# Notebook: a nanobody against the UPF0102 protein F2799_07665

The target was the UPF0102 protein F2799_07665 from an Actinomycetes bacterium, and the binder was a nanobody. Nothing here was tested at the bench: the structures and the effects on binding all come from computational prediction. Residues are numbered sequentially along each chain as shown.

Target sequence: MHRRAKLGQAGEDFALKHYETAGYSLVAQNARTRLGELDLIVTRPGVLVFVEVRTRRAGSSNPLESIDRRKALQVRRTAGQWLAANTTPSGISELRIDAVGITVDSSGHLASLECLEGAL

Starting nanobody: EVQLVESGGGTVQPGGSLRLSCEVSGTDFSIDLVGWDRQAPGKQRELVATIILPDELIYADSVKGRFAISRDKDKNTVYLEMNNLKPEDTAVYYCDVVVDGPGRPTMTRSWGQGTQVTVSS

Predicted starting complex, target first:
Amino acid sequence: MHRRAKLGQAGEDFALKHYETAGYSLVAQNARTRLGELDLIVTRPGVLVFVEVRTRRAGSSNPLESIDRRKALQVRRTAGQWLAANTTPSGISELRIDAVGITVDSSGHLASLECLEGAL
Amino acid sequence: EVQLVESGGGTVQPGGSLRLSCEVSGTDFSIDLVGWDRQAPGKQRELVATIILPDELIYADSVKGRFAISRDKDKNTVYLEMNNLKPEDTAVYYCDVVVDGPGRPTMTRSWGQGTQVTVSS
């Protein structure tokens, strides 16, 4: 994909802010591997987190309902490729794959954010 | 926790072969990723070969066609067959594993202590 969708980018930016408020730092956004793309990678001391972000407009279905087993396995394989290809920060002992569902209102503001830690 | 024991390193002449082994042991774990990294003096640690379970194999371009990674599921042992070795393959080779732990929502990454491979005349 040569350009990110504006709605999807807004959702990723809201998700990133959520993790930054919780004390995480950005490692990569839209990281590409041979197996696919990872939406967000964040870290704090001892922990590296891969984040799958799903974004919908407010009033539509729950964004996290669209993550099925096939997508979850794809995210895990893509995270594995990233780990194989990249040096992780020293001191990382815990890895996690989270799912974050974002809804955005008609004005482009955050309407809701749901984070399921370790869901994938 | 898992324990990693690497073996099979040594000194060989250019063109020689070595087989590295990594035994992964412990209780209540499943392997998600296992493979080999290496670090030459003054260089960053780099990928050599990795298995992403169940069946994805990844090799660094510099070793394709010369190295082969394989796994013995019954013994939780990973092998790296290294053929046509070159001086630039000289490095410490580390077994690299990611496992699911009893904590369920998290995974753990571990490296072994490393085994030296030296290719020199």
């Amino acid at each position: 994909m040569h350009r990110r969708a504006k709605l999807g980018q807004a959702g990723e930016d809201f998700a990133l802010k959520h993790y930054e408020t919780a004390g995480y730092s950005l490692v990569a956004q839209n990281a590409r591997t041979r197996l696919g793309e990872l939406d967000l990678i964040v870290t704090r001391p001892g922990v590296l987190v891969f984040v799958e972000v799903r974004t919908r407009r407010a009033g539509s279905s729950n964004p996290l309902e669209s993550i099925d087993r096939r997508k979850a396995l794809q995210v895990r394989r893509t995270a594995g490729q990233w780990l194989a290809a990249n040096t992780t920060p020293s001191g990382i002992s815990e890895l996690r794959i989270d799912a974050v569902g974002i809804t955005v209102d008609s004005s482009g503001h955050l309407a809701s954010l749901e984070c399921l830690e370790g869901a994938l | 926790e898992v324990q990693l024991v690497e073996s099979g390193g040594g000194t060989v002449q250019p063109g020689g072969s070595l087989r590295l082994s990594c035994e992964v042991s412990g209780t209540d774990f499943s392997i998600d990723l296992v493979g080999w990294d290496r670090q030459a003096p003054g260089k960053q640690r780099e990928l050599v070969a990795t298995i992403i379970l169940p069946d994805e194999l990844i090799y660094a371009d510099s070793v394709k066609g010369r190295f082969a990674i394989s796994r013995d599921k019954d013994k939780n042992t990973v092998y790296l067959e290294m053929n046509n070795l070159k001086p630039e393959d000289t490095a410490v080779y580390y077994c690299d594993v990611v496992v699911d732990g009893p904590g369920r929502p998290t995974m753990t990454r571990s490296w072994g202590q490393g085994t030296q491979v030296t290719v020199s005349s």

In the starting model, the nanobody sat across a helix and a neighbouring strand of the target. The helix offered two positive residues, Arg76 and Arg77, followed by a small, mostly nonpolar stretch: Ala79, Gly80, Leu83 and Ala84. Binder Asp32 (CDR1) and Asp100 (CDR3) formed salt bridges with Arg76, and Glu56 (CDR2) formed one with Arg77. Binder Leu33, Leu47, Thr50, Ile52 and Ile58 lay along the rest of the helix. In CDR3, Met107 paired backbone to backbone with target Leu95 on the strand, Val98 packed against the same leucine, and Arg109 hydrogen-bonded to the backbone of target Leu83.

## 1. T106S

Relative to the starting design, T106S was predicted to make the interaction with the target neither stronger nor weaker. Binder Thr106, in CDR3, had rested on target Glu94 and Arg96. Serine kept both contacts and added a hydrogen bond to Glu94. The two side chains are both small and carry a hydroxyl, which probably explains the near tie. The working design stayed as it was.

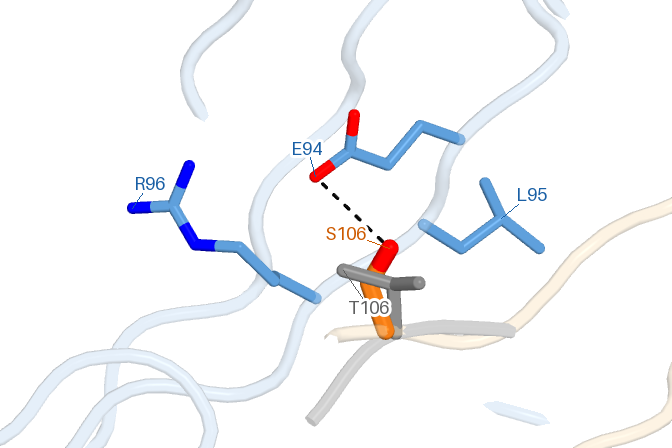
Close-up of T106S, with the old side chain in gray, the new one in orange and target residues Glu94, Leu95 and Arg96 in blue. Dashes in these pictures mark polar contacts in a single prediction; the discussion ignores those that don't recur across predictions.

## 2. L33F/R109H

Entry for the L33F/R109H variant. Predicted verdict: a severely impaired binder. Leu33 (CDR1) had packed on target Gly80, while Arg109 (CDR3) had packed on Leu83 and hydrogen-bonded to its backbone. The variant gave no reliable model of the complex, so there were no new contacts to compare. Histidine is shorter than arginine and may not have replaced its contacts, but the two changes were made together and the fault could not be assigned. Neither was kept.

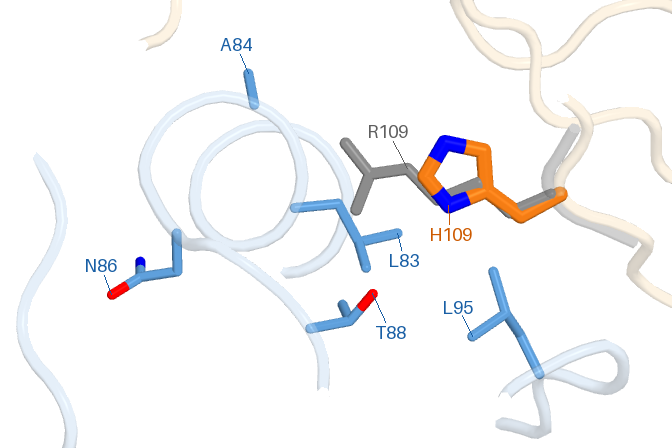
Close-up of R109H, laid onto the earlier design's pose, with target residues Leu83, Ala84, Asn86, Thr88 and Leu95.

## 3. I52L/I58V

Record for I52L/I58V: predicted to underperform the working design. Both positions are in CDR2. Leu52 held the contacts Ile52 had made with target Gly80 and Gln81. Val58 only grazed Gln81, where Ile58 had packed firmly, and binder Arg109 also lost its packing on Leu83. Valine's smaller side chain may have left the contact at 58 thinner, though this pair could not prove it. The working design was unchanged.

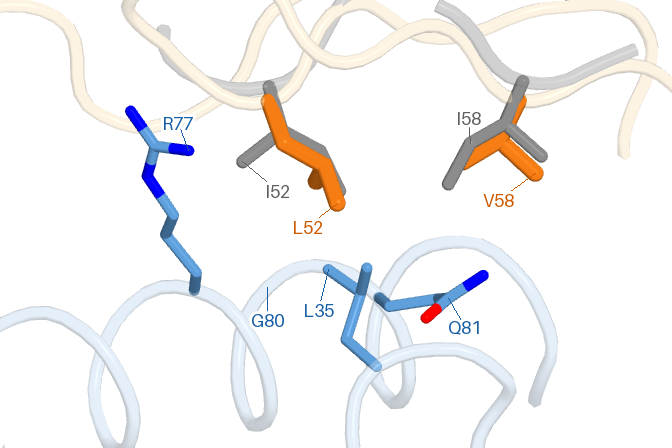
Close-up of I52L/I58V with target residues Leu35, Arg77, Gly80 and Gln81.

## 4. P105M

Relative to the working design, P105M was predicted to make the interaction much weaker. Pro105, in CDR3, had made only glancing contact with target Leu95, Arg96 and Gly118. With methionine, the model no longer settled on a trustworthy arrangement. So large a loss from so lightly engaged a position is not explained by the contacts. Proline stayed.

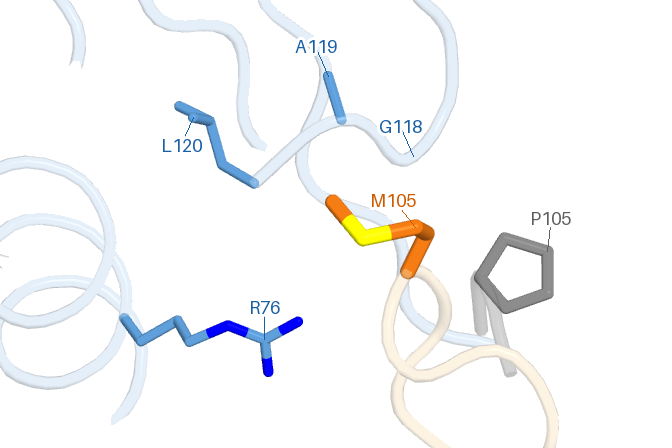
Close-up of P105M with target residues Arg76, Gly118, Ala119 and Leu120.

## 5. P105S/M107L

Entry for the P105S/M107L variant. Predicted verdict: a severely impaired binder. Pro105 had touched the target lightly, whereas Met107 had packed on target Leu95 and Ile97 and paired with Leu95 through its backbone. Again no dependable complex was modelled, so the new side chains could not be judged by their contacts, nor the damage divided between them. Both changes were dropped.

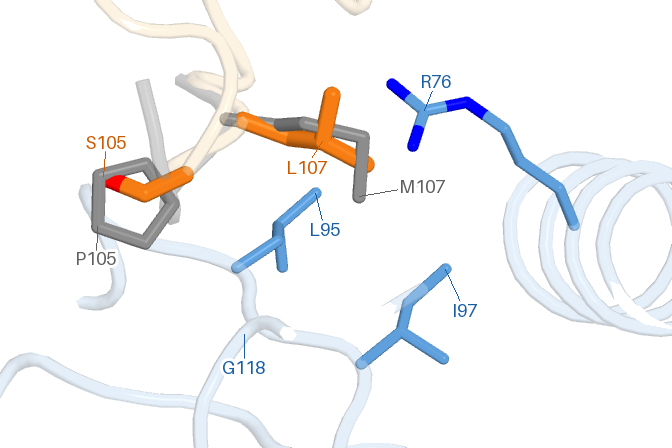
Close-up of P105S/M107L with target residues Arg76, Leu95, Ile97 and Gly118.

## 6. P105R

Record for P105R: predicted to outperform the working design. Arg105 still made only light contacts, but these now included target Glu117 alongside Arg96 and Gly118. Elsewhere, binder Glu56 gained a hydrogen bond to Gln81, while binder Arg104 came close to Arg76, a pairing of like charges that should not help. The likeliest benefit was a positive side chain placed near the negative Glu117. P105R was carried forward.

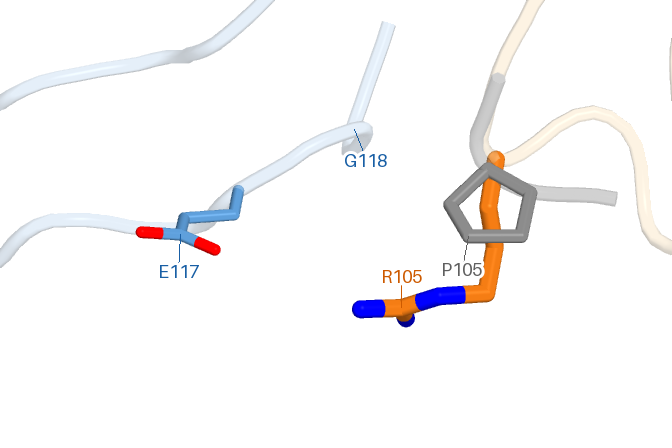
Close-up of P105R with target residues Glu117 and Gly118.

## 7. I58V

Relative to the working design, now carrying Arg105, I58V was predicted to make the interaction weaker. This variant tested the CDR2 change alone. Packing on target Gln81 shrank to a slight touch. Binder Lys64 also moved out of its like-charge proximity to Arg34, which should have helped but evidently did not compensate. Valine's smaller size was the probable cause in this setting. Ile58 was retained.

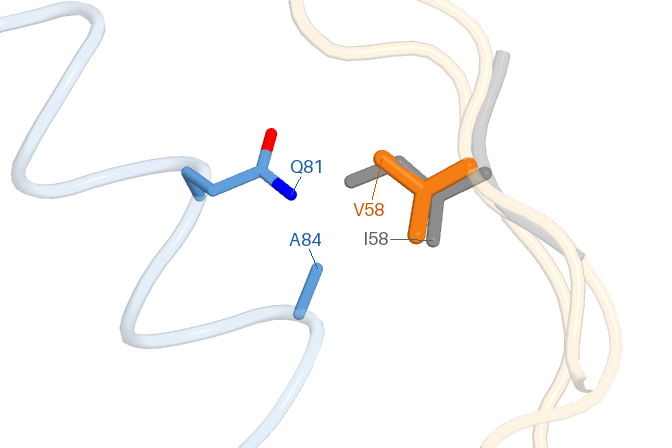
Close-up of I58V with target residues Gln81 and Ala84.

## 8. I52L/V98L/D100S

Entry for the I52L/V98L/D100S variant. Predicted verdict: an impaired binder. Leu52 again kept target Gly80 and Gln81. In CDR3, Leu98 packed on Leu83 instead of Leu95, and Ser100 made a hydrogen bond to Arg76 where Asp100 had made a salt bridge. Binder Glu56 also lost its hydrogen bond to Gln81. Replacing a negative side chain with a neutral one opposite an arginine was a plausible cost, but the changes were not separated. None was kept.

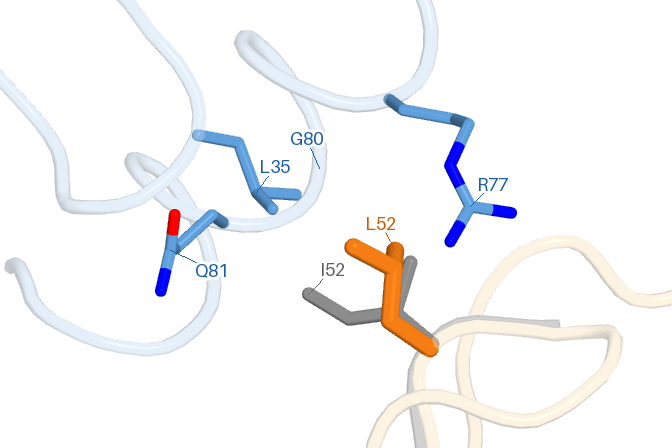
Close-up of I52L with target residues Leu35, Arg77, Gly80 and Gln81.

## 9. D32Y/E56D/I58V

Record for D32Y/E56D/I58V: predicted to outperform the working design. Tyr32 gave up the salt bridge with target Arg76 but packed on that residue and hydrogen-bonded to the backbone of Arg76 and Gly80. Asp56 formed a salt bridge with Arg77, in place of Glu56's packing on Leu35 and hydrogen bond to Gln81. Val58 now packed on Ala84. Binder Leu33 and Arg109 lost some packing. Since I58V alone had looked unfavorable, the gain probably came from the other changes or from the combination. All three were carried forward.

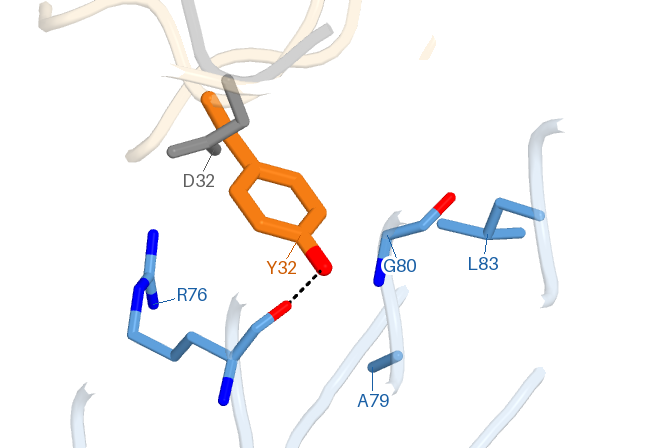
Close-up of D32Y with target residues Arg76, Ala79, Gly80 and Leu83.

## 10. L33F/V98I

Relative to the working design, L33F/V98I was predicted to make the interaction stronger. Leu33 had packed on target Leu83; Phe33 covered both Leu83 and Ala84. Ile98 stayed on Leu95, as Val98 had. Both new side chains are larger and nonpolar, which suits these nonpolar neighbours, although their shares of the gain remained unknown. Both changes entered the working design.

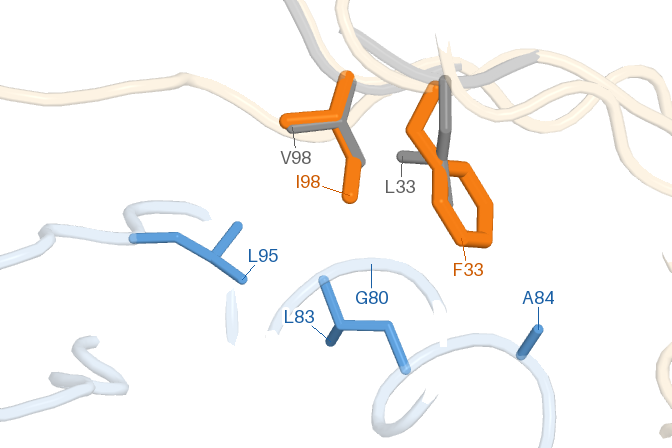
Close-up of L33F/V98I with target residues Gly80, Leu83, Ala84 and Leu95.

## 11. Y32D/L57I/M107L

Entry for the Y32D/L57I/M107L variant. Predicted verdict: a severely impaired binder. Asp32 only skimmed target Arg76, losing tyrosine's packing and backbone hydrogen bonds. Position 57 had no steady target contact before or after. Leu107 kept the backbone pairing with Leu95 but lost Ile97. Elsewhere, Asp100 lost its salt bridge with Arg76, Phe33 left Ala84, and Ile52 shifted from Gln81 to Arg77. The loss of tyrosine's contacts was a likely contributor, but not an isolated one. The working design stood.

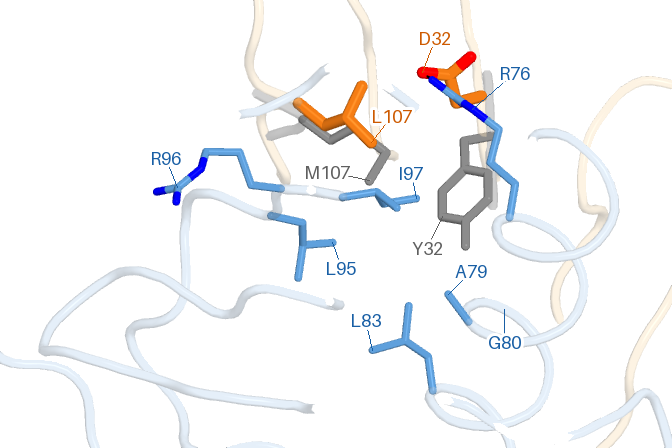
Close-up of Y32D/M107L with target residues Arg76, Ala79, Gly80, Leu83, Leu95, Arg96 and Ile97.

## 12. F33L/D56E/R105K

Record for F33L/D56E/R105K: predicted to underperform the working design. Leu33 packed on target Gly80 rather than Leu83 and Ala84. Glu56 kept the salt bridge with Arg77 and added a hydrogen bond to Gln81. Lys105 only brushed Arg96 and Gly118, without Arg105's hydrogen bond to the backbone of Glu117. Tyr32 and Thr50 gained packing, and Lys64 moved away from Arg34, yet the balance was still unfavorable. The smaller side chain at 33 and the lost hydrogen bond at 105 were the likelier costs. No change was kept.

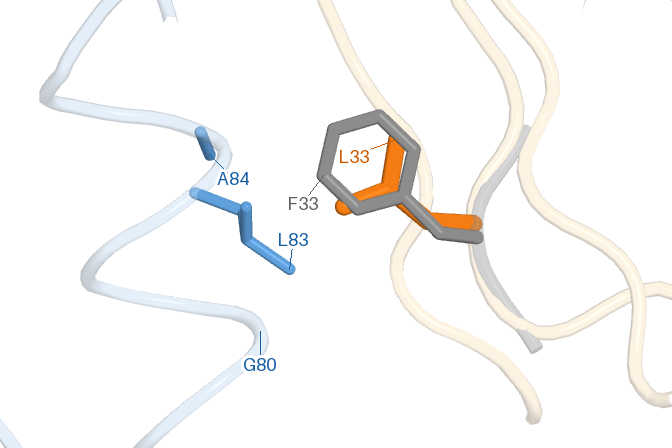
Close-up of F33L with target residues Gly80, Leu83 and Ala84.

## 13. F33R/V58T

Relative to the working design, F33R/V58T was predicted to make the interaction much weaker. Phe33 had packed on target Leu83 and Ala84, and Val58 on Ala84. No credible complex emerged with the replacements. Both changes put polar character where nonpolar side chains had met a nonpolar patch, and the charged arginine was probably the poorer fit. The two were not tested apart, and neither was kept.

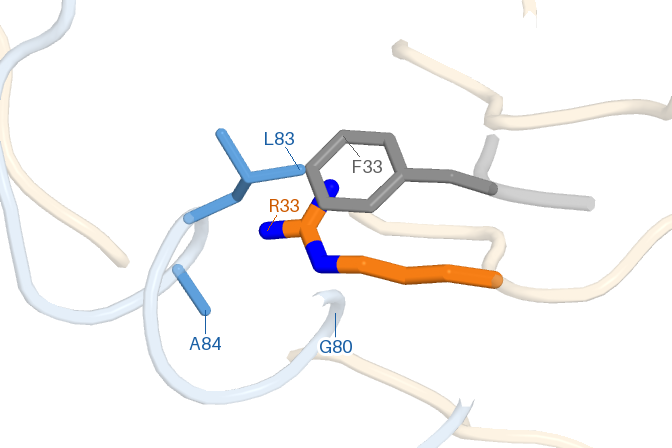
Close-up of F33R with target residues Gly80, Leu83 and Ala84.

## 14. F33L/I98M/R105F

Entry for the F33L/I98M/R105F variant. Predicted verdict: a severely impaired binder. The changes touched Phe33's packing on target Leu83 and Ala84, Ile98's packing on Leu95, and Arg105's hydrogen bond to the backbone of Glu117. The model gave no dependable pose. Phenylalanine cannot replace arginine's charge or side-chain hydrogen bond, a possible part of the loss, but three simultaneous changes prevented any firm assignment. All were dropped.

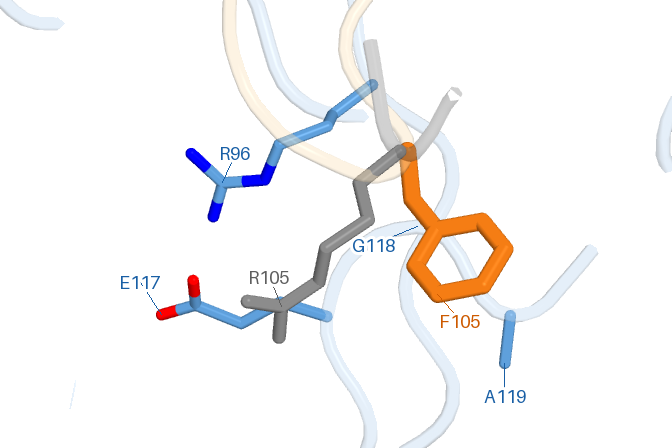
Close-up of R105F, laid onto the earlier design's pose, with target residues Arg96, Glu117, Gly118 and Ala119.

## 15. T106S

Record for T106S, repeated in the updated working design: predicted to match it. Thr106 had packed on target Arg96; Ser106 packed on both Glu94 and Arg96. The extra contact brought no clear advantage. As before, the close similarity of the two side chains probably accounts for the result. Threonine stayed.

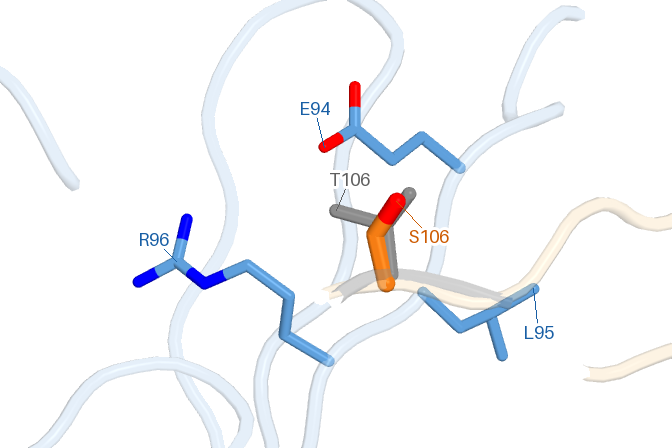
Close-up of T106S with target residues Glu94, Leu95 and Arg96.

## 16. Y32S/T106I

Relative to the working design, Y32S/T106I was predicted to make the interaction much weaker. Ser32 kept a hydrogen bond to target Arg76 but lost tyrosine's packing there and its hydrogen bonds to the backbone of Arg76 and Gly80. Ile106 packed on Glu94 and Arg96. Elsewhere, Phe33 moved from Ala84 to Gly80, Ile52 gained Arg77, and Arg105 lost its hydrogen bond to Glu117. Serine is too small to replace tyrosine's aromatic surface, a likely part of the loss, though Ile106 may have contributed. Neither change was kept.

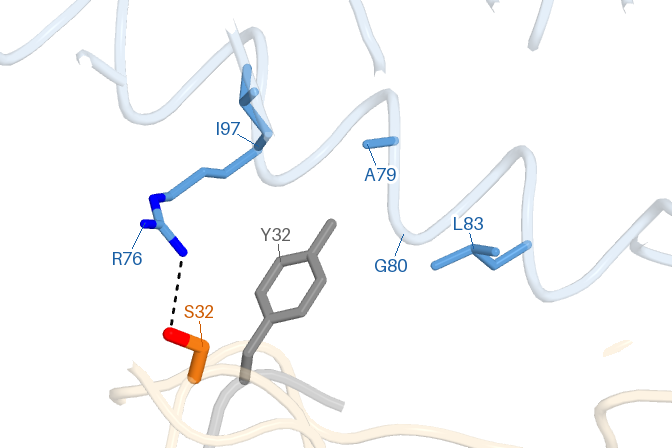
Close-up of Y32S with target residues Arg76, Ala79, Gly80, Leu83 and Ile97.

## The final design

The best design was the one reached with L33F/V98I. It carried D32Y, L33F, E56D, I58V, V98I and P105R, and was predicted to bind far better than the starting nanobody.

Final nanobody: EVQLVESGGGTVQPGGSLRLSCEVSGTDFSIYFVGWDRQAPGKQRELVATIILPDDLVYADSVKGRFAISRDKDKNTVYLEMNNLKPEDTAVYYCDVIVDGPGRRTMTRSWGQGTQVTVSS

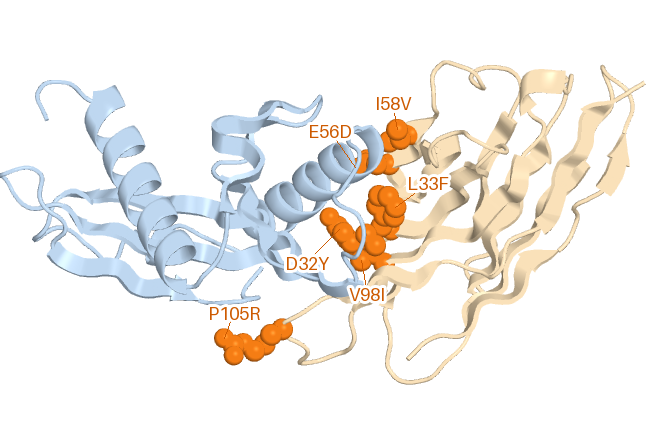
The whole final complex, with the target in pale blue, the binder in pale orange and the side chains that differ from the start as orange spheres.

## What this target wants from a binder

The predictions favored a binder that met the helix with both aromatic and acidic side chains. At position 32, tyrosine packed on target Arg76 and reached nearby backbone; aspartate and serine in its place accompanied large losses, though always with other changes. Position 33 favored a large nonpolar side chain against Leu83 and Ala84, phenylalanine above all in the final setting; arginine looked like a poor choice.

Acidic residues suited positions 56 and 100, facing Arg77 and Arg76. Aspartate and glutamate both made the salt bridge at 56, so the preference between them is unsettled. Position 58 depended on context: valine alone was unfavorable earlier, yet it belonged to the final combination.

On the strand side, position 98 favored a branched nonpolar residue against Leu95, and methionine at 107 combined backbone pairing with packing on Leu95 and Ile97. Position 105 favored arginine near Glu117; methionine alone was strongly unfavorable, while serine, lysine and phenylalanine failed only in combinations. Position 106 accepted threonine or serine equally. Arginine at 109 is best kept, since its one replacement, histidine, came with a large loss, though not in isolation.

The things to avoid are lost negative charge opposite Arg76 and Arg77, polar replacements against the Leu83 and Ala84 patch, and extra positive charge close to Arg34 or Arg76.